Client: The target is an ATP:cob(I)alamin adenosyltransferase from Pseudomonadota: MHIDTRQFPLVWMSASGASNWESEFNKLLLQGERFVLLTREIPARDKESDNASRKQLALWLKVNRDQLKHVCAGSIVVVGSQAIALPLQAVLGPLSKAFGYPIRAVAERHLDAEISSLLKRRLD

The starting binder is a nanobody: QLQLVESGGGLVQAGGSMRLSCAASGSISGNLMGWHRQAPGKQRELVAAIYRGHTKYDDSVKGRFTISRDNTKNTVYLQMNSLKVEDTAVYYCARFEFDNFEKAYWGQGTQVTVSS

Folding the sequences together gives this model.
């Protein structure tokens, strides 16, 4: 698990690579500034090598859910086309309700518009 | 080598009903399944998707169409009610791979023609 904050307020996540991602996420929460979470990786549960990292992320998200709702403007799964983005909403909709912020699949060509839309959204 | 075979299409009067079936040659349990359609001269568009009992519908079919699945028969269904001429299209079943959505499996399609 690796997160990349070099393009803040854009925070890129990947499941590959070893890093102390928990420390980096905790720093984001302490900063208290709005950000968008981005990934190009689809949530697959069947990959054995990634299972422990996904459990750790799921636990961190559960523990920090209330703080995350205040600073996370949304999360985007970037995909290759709209024909793929739309069906994926059946997977992401329940997650968005559980975490209390938008979680959307967006085609690459629409990414900049979606980022701008999320960052303009008022947080409650 | 998963194969998806659609059936149940044909000619129907406007206001009528039709049920499409998609038989898969392998397990569909735990997969994102969908129905798409393509009308003449238009791009293929989503109709409905289902994942573990969560559904997504295109706004044009909400309240009229229902997607469902039977994992024991490896089959996905599309119940289409209150059909309109605008629903005329070739309907395709799809299974999407979570690792790479560019590897979606598509059926050959079944024609649905709605006459006024």
């Amino acid at each position: 698990m690796h997160i990349d904050t070099r393009q803040f307020p854009l925070v890129w996540m990947s499941a590959s690579g070893a890093s102390n991602w928990e420390s980096e996420f905790n720093k984001l929460l302490l900063q208290g500034e709005r950000f968008v979470l981005l990934t190009r990786e689809i949530p697959a549960r069947d990959k054995e090598s990634d299972n422990a990292s996904r459990k750790q992320l799921a636990l961190w998200l559960k523990v920090n859910r209330d703080q995350l709702k205040h600073v996370c403007a949304g999360s985007i799964v970037v995909v290759g086309s709209q024909a793929i983005a739309l069906p994926l909403q059946a997977v992401l909709g329940p997650l968005s309700k559980a975490f209390g912020y938008p979680i959307r699949a967006v085609a690459e060509r629409h990414l900049d518009a979606e980022i701008s839309s999320l960052l303009k959204r008022r947080l409650d | 080598q998963l194969q998806l075979v659609e059936s149940g299409g044909g000619l129907v009067q406007a206001g009528g009903s039709m049920r499409l079936s998609c038989a898969a040659s392998g397990s569909i349990s735990g997969n994102l399944m969908g129905w798409h359609r393509q009308a003449p001269g238009k791009q293929r568009e989503l109709v409905a998707a289902i994942y573990r009992g969560h559904t997504k519908y295109d706004d044009s079919v909400k309240g009229r169409f229902t997607i469902s699945r039977d994992n024991t028969k490896n089959t996905v269904y599309l119940q289409m009610n209150s059909l309109k001429v605008e629903d005329t299209a070739v309907y395709y079943c799809a299974r999407f791979e979570f690792d790479n959505f560019e590897k979606a499996y598509w059926g050959q399609g079944t024609q649905v023609t709605v006459s006024s």

Where do they meet?

Consultant: Mainly along a largely nonpolar helical stretch of the target, from Leu86 to Pro94, and at its loop residue Ile42. Numbering is sequential along each chain, with no antibody scheme. All structures and outcomes here are computed rather than measured.

Client: The binder's Met33, in CDR1, has no stable contact with the target. In what direction, if any, would M33V move binding?

Consultant: Downward, by prediction. The mutant has no reliable pose, so contacts cannot explain it. Methionine may support the nanobody's own fold.

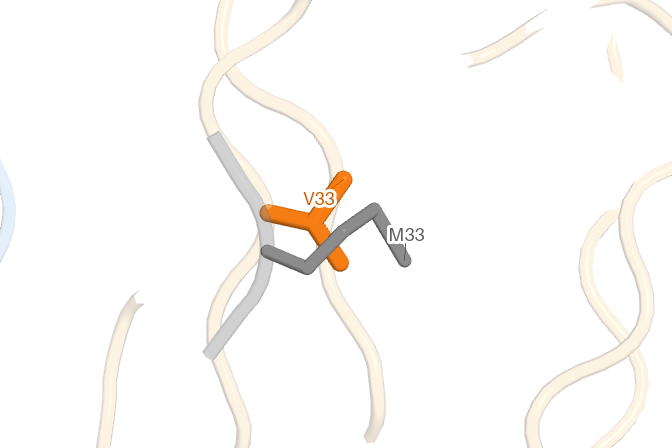
M33V, with no target residue near enough to draw; close-ups show old side chains in gray, new ones in orange and target residues in blue. Each close-up shows one of several predicted models, with close polar atoms joined by dashes; the discussion ignores those that don't recur across predictions.

Client: Lys56 in CDR2 lies against target Gln89 and Ala90, and Phe96 in CDR3 against target Pro87. How would binding shift with K56E+F96Y?

Consultant: It would probably weaken. The pose is uncertain, and either the charge reversal or the added hydroxyl could be responsible.

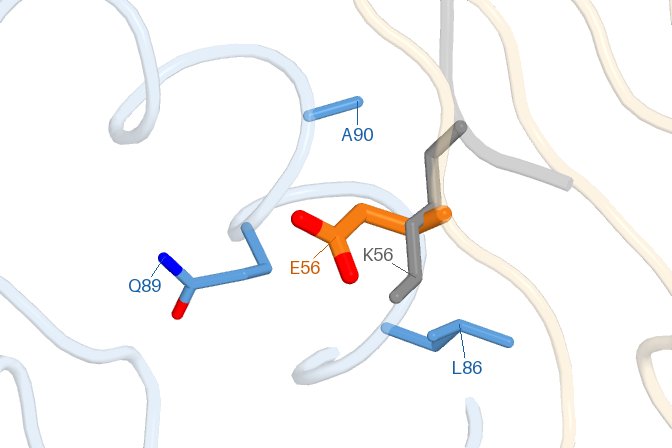
K56E beside target Leu86, Gln89 and Ala90.

Client: Phe101 in CDR3 touches target Ile42 and Leu88. Briefly: F101I and binding?

Consultant: A predicted improvement, so this becomes the baseline, the design that further mutants build on and are compared with. Ile101 keeps target Ile42 and trades Leu88 for Val79, on a strand. An aliphatic chain may fit this nonpolar patch better than a ring.

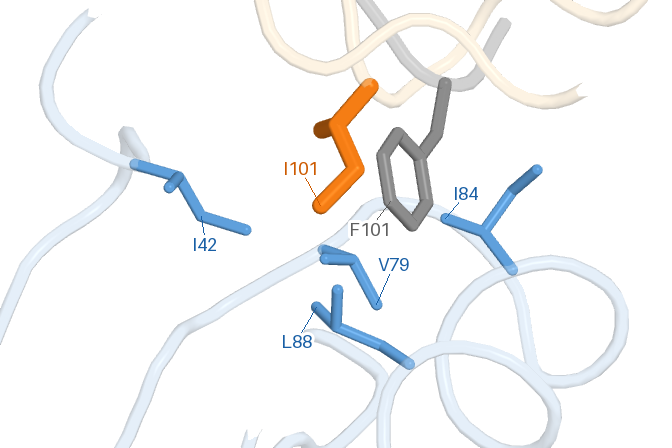
F101I among target Ile42, Val79, Ile84 and Leu88.

Client: Leu32 in CDR1 rests on target Pro87, Leu88 and Val91. How should L32Y rank against the baseline?

Consultant: Far below it in predicted binding, with no dependable pose. Tyrosine is plausibly too bulky for this spot against the helix.

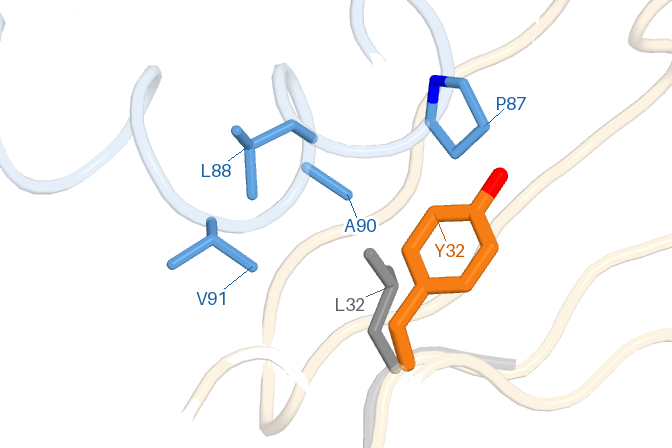
L32Y laid onto the baseline pose, near target Pro87, Leu88 and Val91.

Client: The binder's Phe96 now touches target Ile84 as well as Pro87. Does F96L do anything to binding?

Consultant: Yes, it is predicted to weaken it greatly, leaving the placement unresolved. Aromatic rings stack well on proline, and leucine probably cannot replace that flat face.

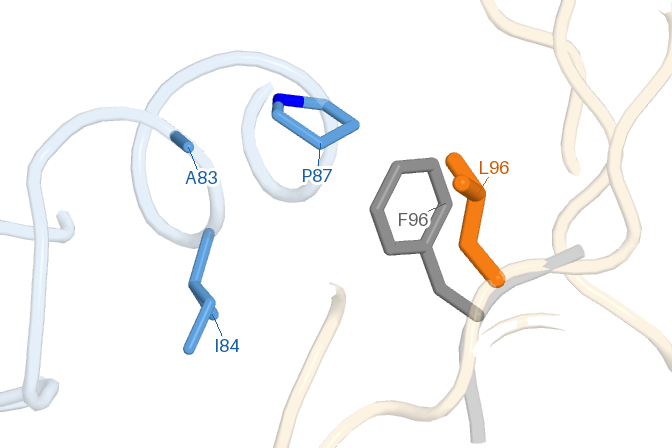
F96L beside target Ala83, Ile84 and Pro87.

Client: Glu102 in CDR3 hydrogen-bonds to the backbone of target Gly80. Which way would E102Y move binding?

Consultant: Downward, as modelled. Tyr102 meets target Ile42, Val77, Val79 and Ile84, but the hydrogen bond goes, and binder Ile101 loses target Val79. Those losses seem to outweigh both the new packing and the separation of binder Arg52 from the like-charged target Arg45.

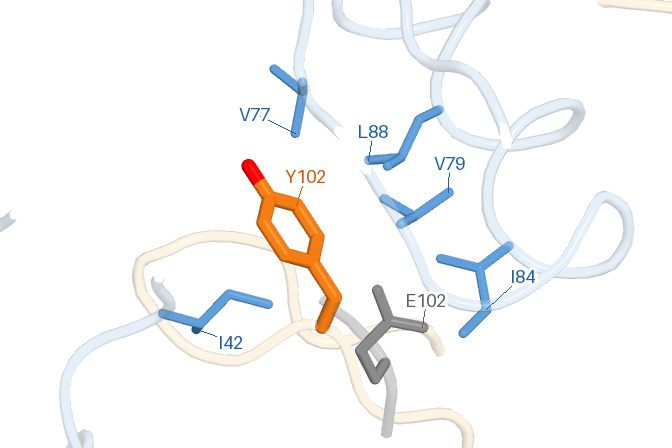
E102Y near target Ile42, Val77, Val79 and Ile84, with the old binder laid onto the new pose.

Client: In CDR2, His54 touches target Pro94, and Lys56 target Gln89 and Ala90. How would binding shift with H54V+K56T?

Consultant: It would likely weaken sharply, and no trustworthy pose emerges. Both shorter, branched side chains might fall short of the helix, but their effects cannot be separated.

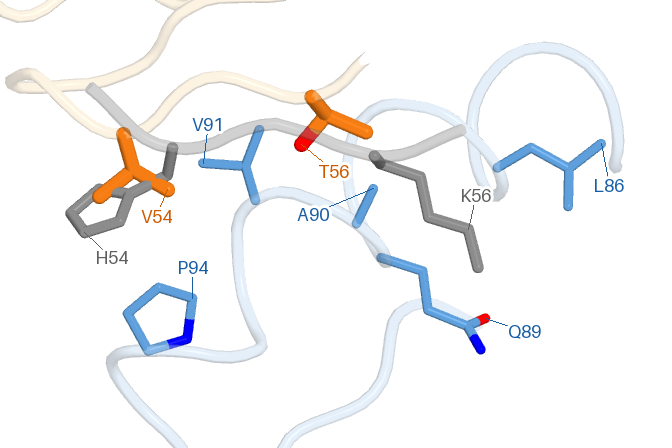
H54V+K56T beside target Gln89, Ala90 and Pro94.

Client: Take that lysine alone, then. Briefly: K56V and binding?

Consultant: The prediction is that it impairs it. Val56 still touches target Gln89 and Ala90. Target Arg45 gains a salt bridge with binder Asp99 and parts from binder Arg52, while binder Ile101 loses target Val79. These mixed changes don't clearly explain the drop.

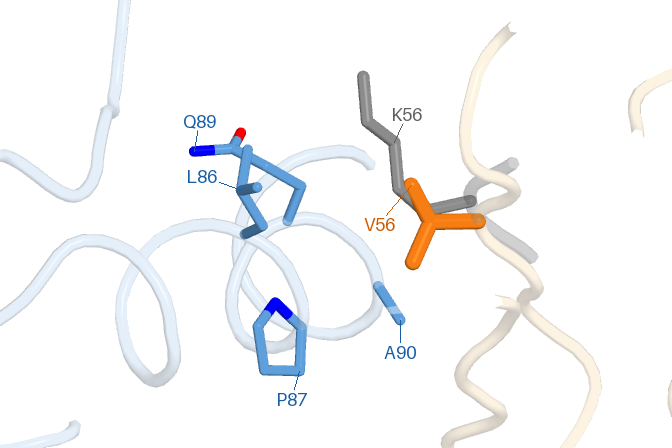
K56V beside target Leu86, Gln89 and Ala90.

Client: K56N+A104D changes the same lysine along with Ala104, a CDR3 residue without a consistent target contact. Where should it rank?

Consultant: Far below the baseline in computed binding, with no settled pose. Losing lysine's long chain or adding a charge near nonpolar surface could each contribute.

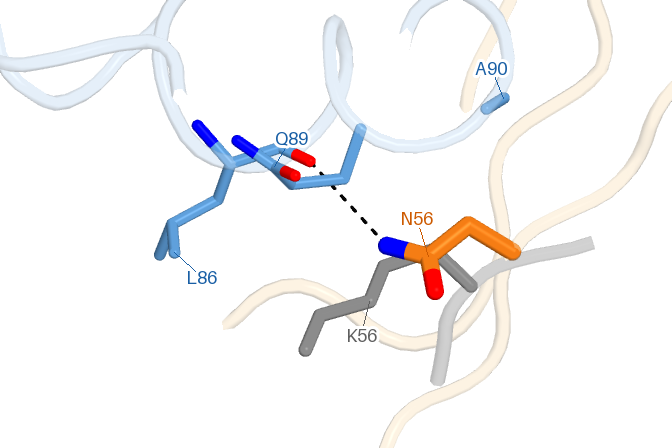
K56N beside target Leu86, Gln89 and Ala90.

Client: In CDR2, Ala49 sits against target Pro87, and Tyr51 covers target Ala90 and Val91. Does A49Y+Y51I affect binding at all?

Consultant: Yes, expected binding falls steeply. Without a credible pose, I can only suggest crowding at position 49, lost aromatic coverage at 51, or both.

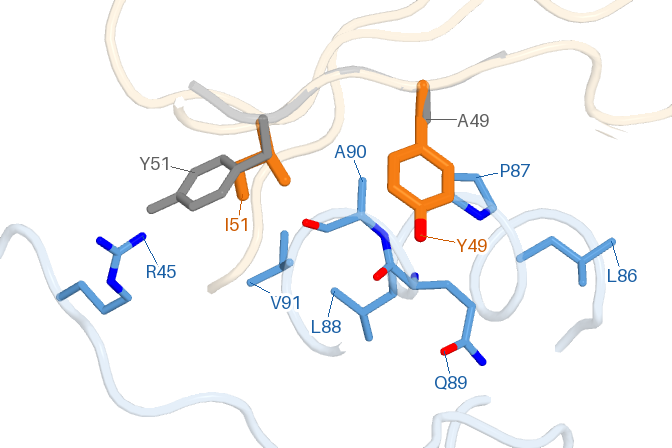
A49Y+Y51I laid onto the baseline pose, near target Pro87, Ala90 and Val91.

Client: Binder Leu32 contacts target Pro87, Leu88 and Val91, while Arg52 in CDR2 lies near target Arg45. In what direction would L32E+R52K move binding?

Consultant: Far downward, by prediction, and the docking is uncertain. Glutamate would put a charge against nonpolar side chains, a plausible cost, though neither replacement is isolated.

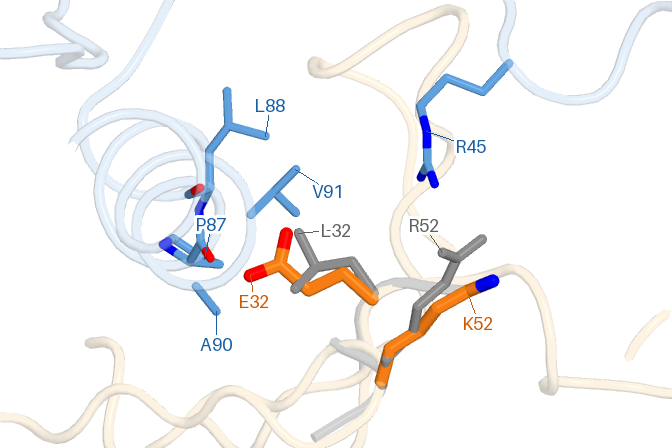
L32E+R52K laid onto the baseline pose, near target Arg45, Pro87, Leu88 and Val91.

Client: Glu97 in CDR3 makes no lasting target contact. How would binding shift with E97D?

Consultant: It would probably strengthen, and E97D joins F101I in the baseline. Asp97 makes no lasting contact either, so the interface offers no direct explanation. The shorter side chain might favor a useful loop shape.

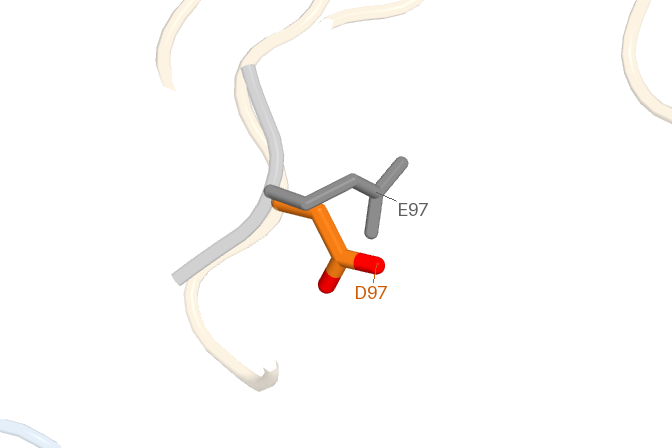
E97D, with no target residue near enough to draw.

Client: Binder Lys56 still meets target Gln89 and Ala90. Binder Glu102 now touches target Val79 and Ile84 besides bonding to Gly80. Briefly: K56N+E102W and binding?

Consultant: Severely impaired in the prediction, with no clear pose. Tryptophan is bulky and cannot accept a hydrogen bond as glutamate does, but the lysine replacement may cost something too.

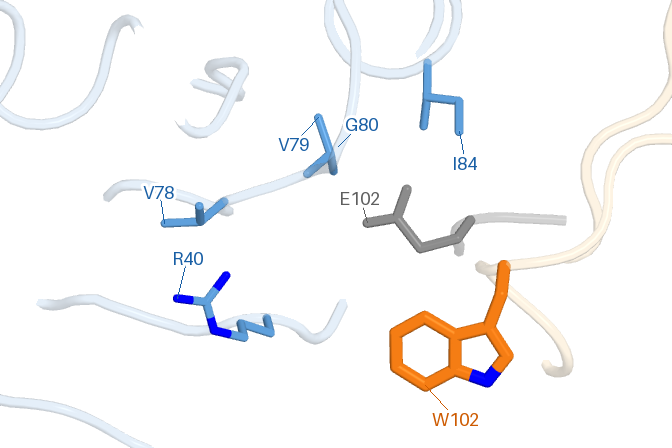
E102W laid onto the baseline pose, near target Val79, Gly80 and Ile84.

Client: In CDR3, Phe98 touches target Ile42, Arg45 and Val91, and its backbone hydrogen-bonds to that arginine, which also forms a salt bridge with binder Asp99. How should F98L+D99I rank?

Consultant: Above the baseline in predicted binding, so both replacements carry forward. Leu98 keeps only target Val91, and Ile99 just grazes target Arg45. Binder Ile101 gains target Arg40 and loses Leu88. The thinner contacts don't account for the gain; perhaps the loop sits more comfortably.

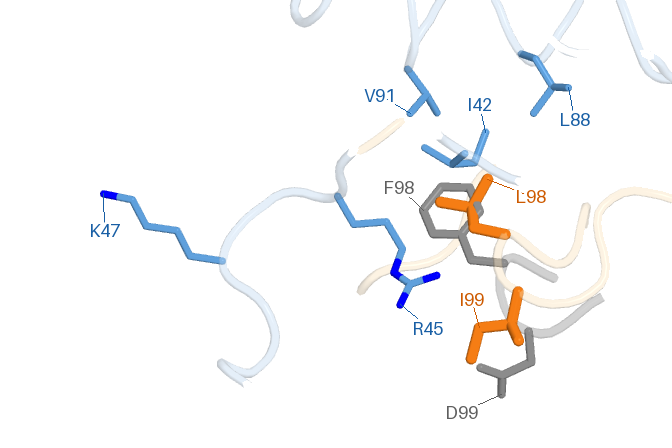
F98L+D99I near target Ile42, Arg45 and Val91.

Client: Back to binder Phe96, against target Ile84 and Pro87. Does F96M do anything to binding?

Consultant: Yes, modelled binding weakens greatly, and the pose becomes unreliable. Methionine, like leucine, is nonpolar, which suggests that the ring's shape matters here.

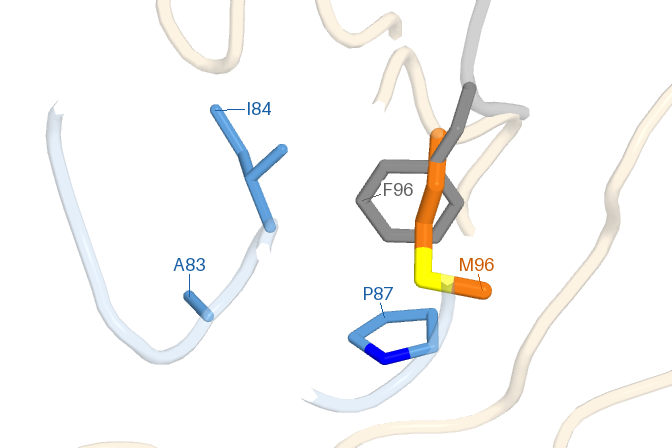
F96M laid onto the baseline pose, near target Ala83, Ile84 and Pro87.

Client: Binder Ile101 currently touches target Arg40, Glu41, Ile42 and Val79. Which way, if any, would I101L move binding?

Consultant: Predicted binding stays about put, and the baseline keeps isoleucine. Leu101 trades target Arg40 for Leu88, while binder Glu102 loses target Val79. The patch apparently accepts either aliphatic shape.

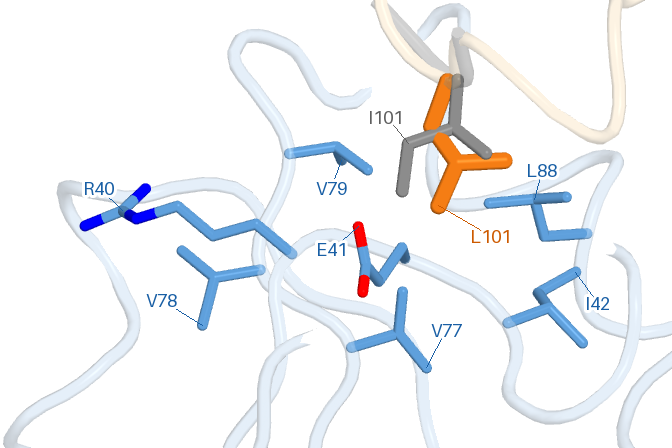
I101L among target Arg40, Glu41, Ile42, Val79 and Leu88.

Client: Next to that isoleucine, binder Glu102 touches target Val79 and bonds to the Gly80 backbone. How would binding shift with I101F+E102F?

Consultant: It would likely weaken a great deal. No convincing pose emerges, but adjacent rings could crowd the site, and phenylalanine cannot make glutamate's hydrogen bond.

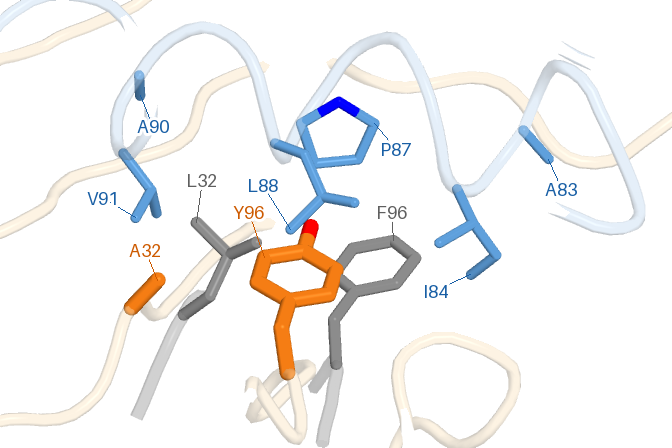
F96Y+L32A near target Ile84, Pro87, Leu88 and Val91.

Client: Before I101F+E102F in the series comes L32A+F96Y, on the same baseline. Binder Leu32 rests on target Pro87, Leu88 and Val91, and binder Phe96 on target Ile84 and Pro87. Briefly: that pair and binding?

Consultant: Heavily impaired by prediction, with the placement in doubt. Alanine may leave a gap, and tyrosine's hydroxyl may lack a partner. Neither this pair nor I101F+E102F enters the baseline.

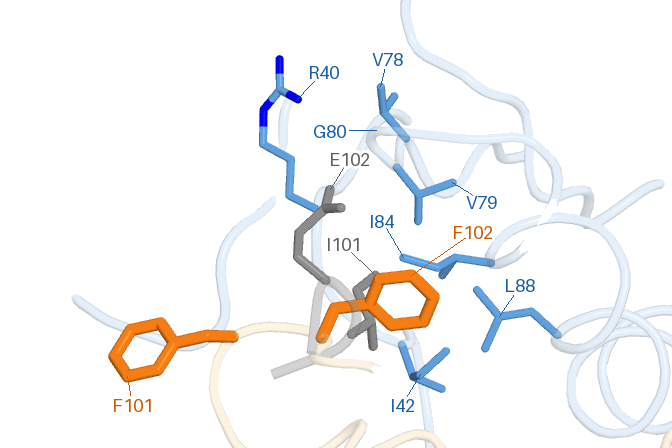
I101F+E102F laid onto the baseline pose, near target Ile42, Val79 and Gly80.

Client: Binder Ile99 only brushes target Arg45, and binder Ala104 has no regular contact. How should I99D+A104P rank?

Consultant: Above the baseline in predicted binding, and both are kept. The restored Asp99 now touches target Asn51 and forms a salt bridge with target Arg54, while Pro104 meets target Ile84. Binder Ile101 shifts from target Arg40 and Val79 to Ile84 and Leu88. Charge pairing, added packing and a stiffer loop could all help, so neither replacement gets sole credit.

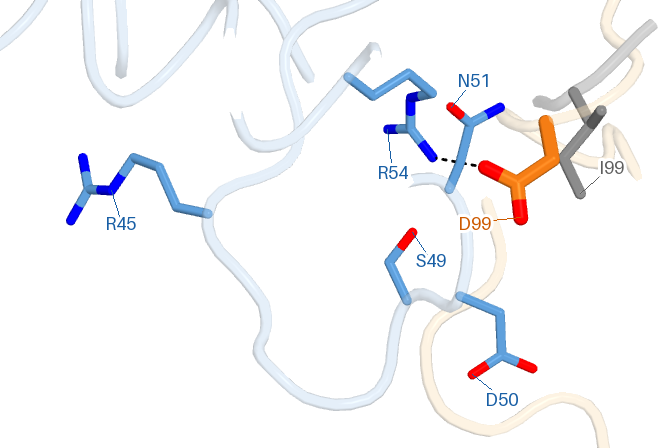
I99D near target Arg45, Asn51 and Arg54.

Client: Which design is best overall?

Consultant: That one, with a confidently modelled interface and predicted binding far better than the start's. It carries E97D+F98L+F101I+A104P: QLQLVESGGGLVQAGGSMRLSCAASGSISGNLMGWHRQAPGKQRELVAAIYRGHTKYDDSVKGRFTISRDNTKNTVYLQMNSLKVEDTAVYYCARFDLDNIEKPYWGQGTQVTVSS

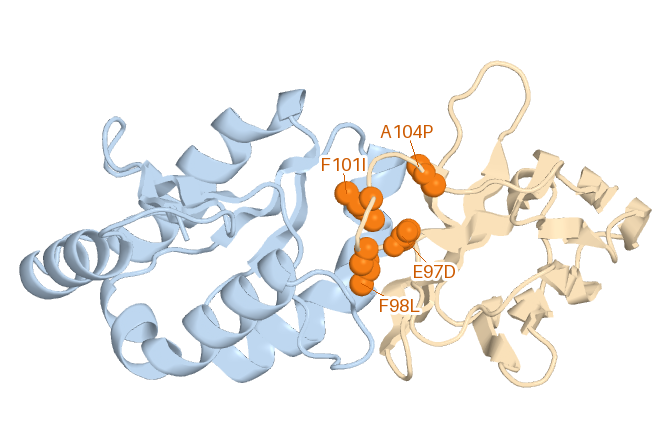
The final complex, with the target pale blue, the binder pale orange and side chains that differ from the start as orange spheres.

Client: What does this target want from a binder?

Consultant: The predictions favor closely fitted nonpolar cover for its helix: binder Leu32 on target Pro87, Leu88 and Val91, and the ring of binder Phe96 on target Ile84 and Pro87. The binder's Ala49, Tyr51, His54 and Lys56 extend that cover, though only lysine's value is shown by a single replacement. Its framework His36 and Leu46 also touch the helix but are never varied.

In CDR3, they favor isoleucine or leucine at 101, glutamate at 102 to bond to the target's Gly80 backbone, and aspartate at 97. Leucine at 98, aspartate at 99 facing target Arg54, and proline at 104 belong to the best combination, with their separate contributions unknown.

They disfavor tyrosine at 32, aliphatic substitutes at 96, aromatics at 102 and valine at 33 or 56. Paired replacements also caution against a tiny or charged residue at 32, bulk at 49 and tyrosine at 96.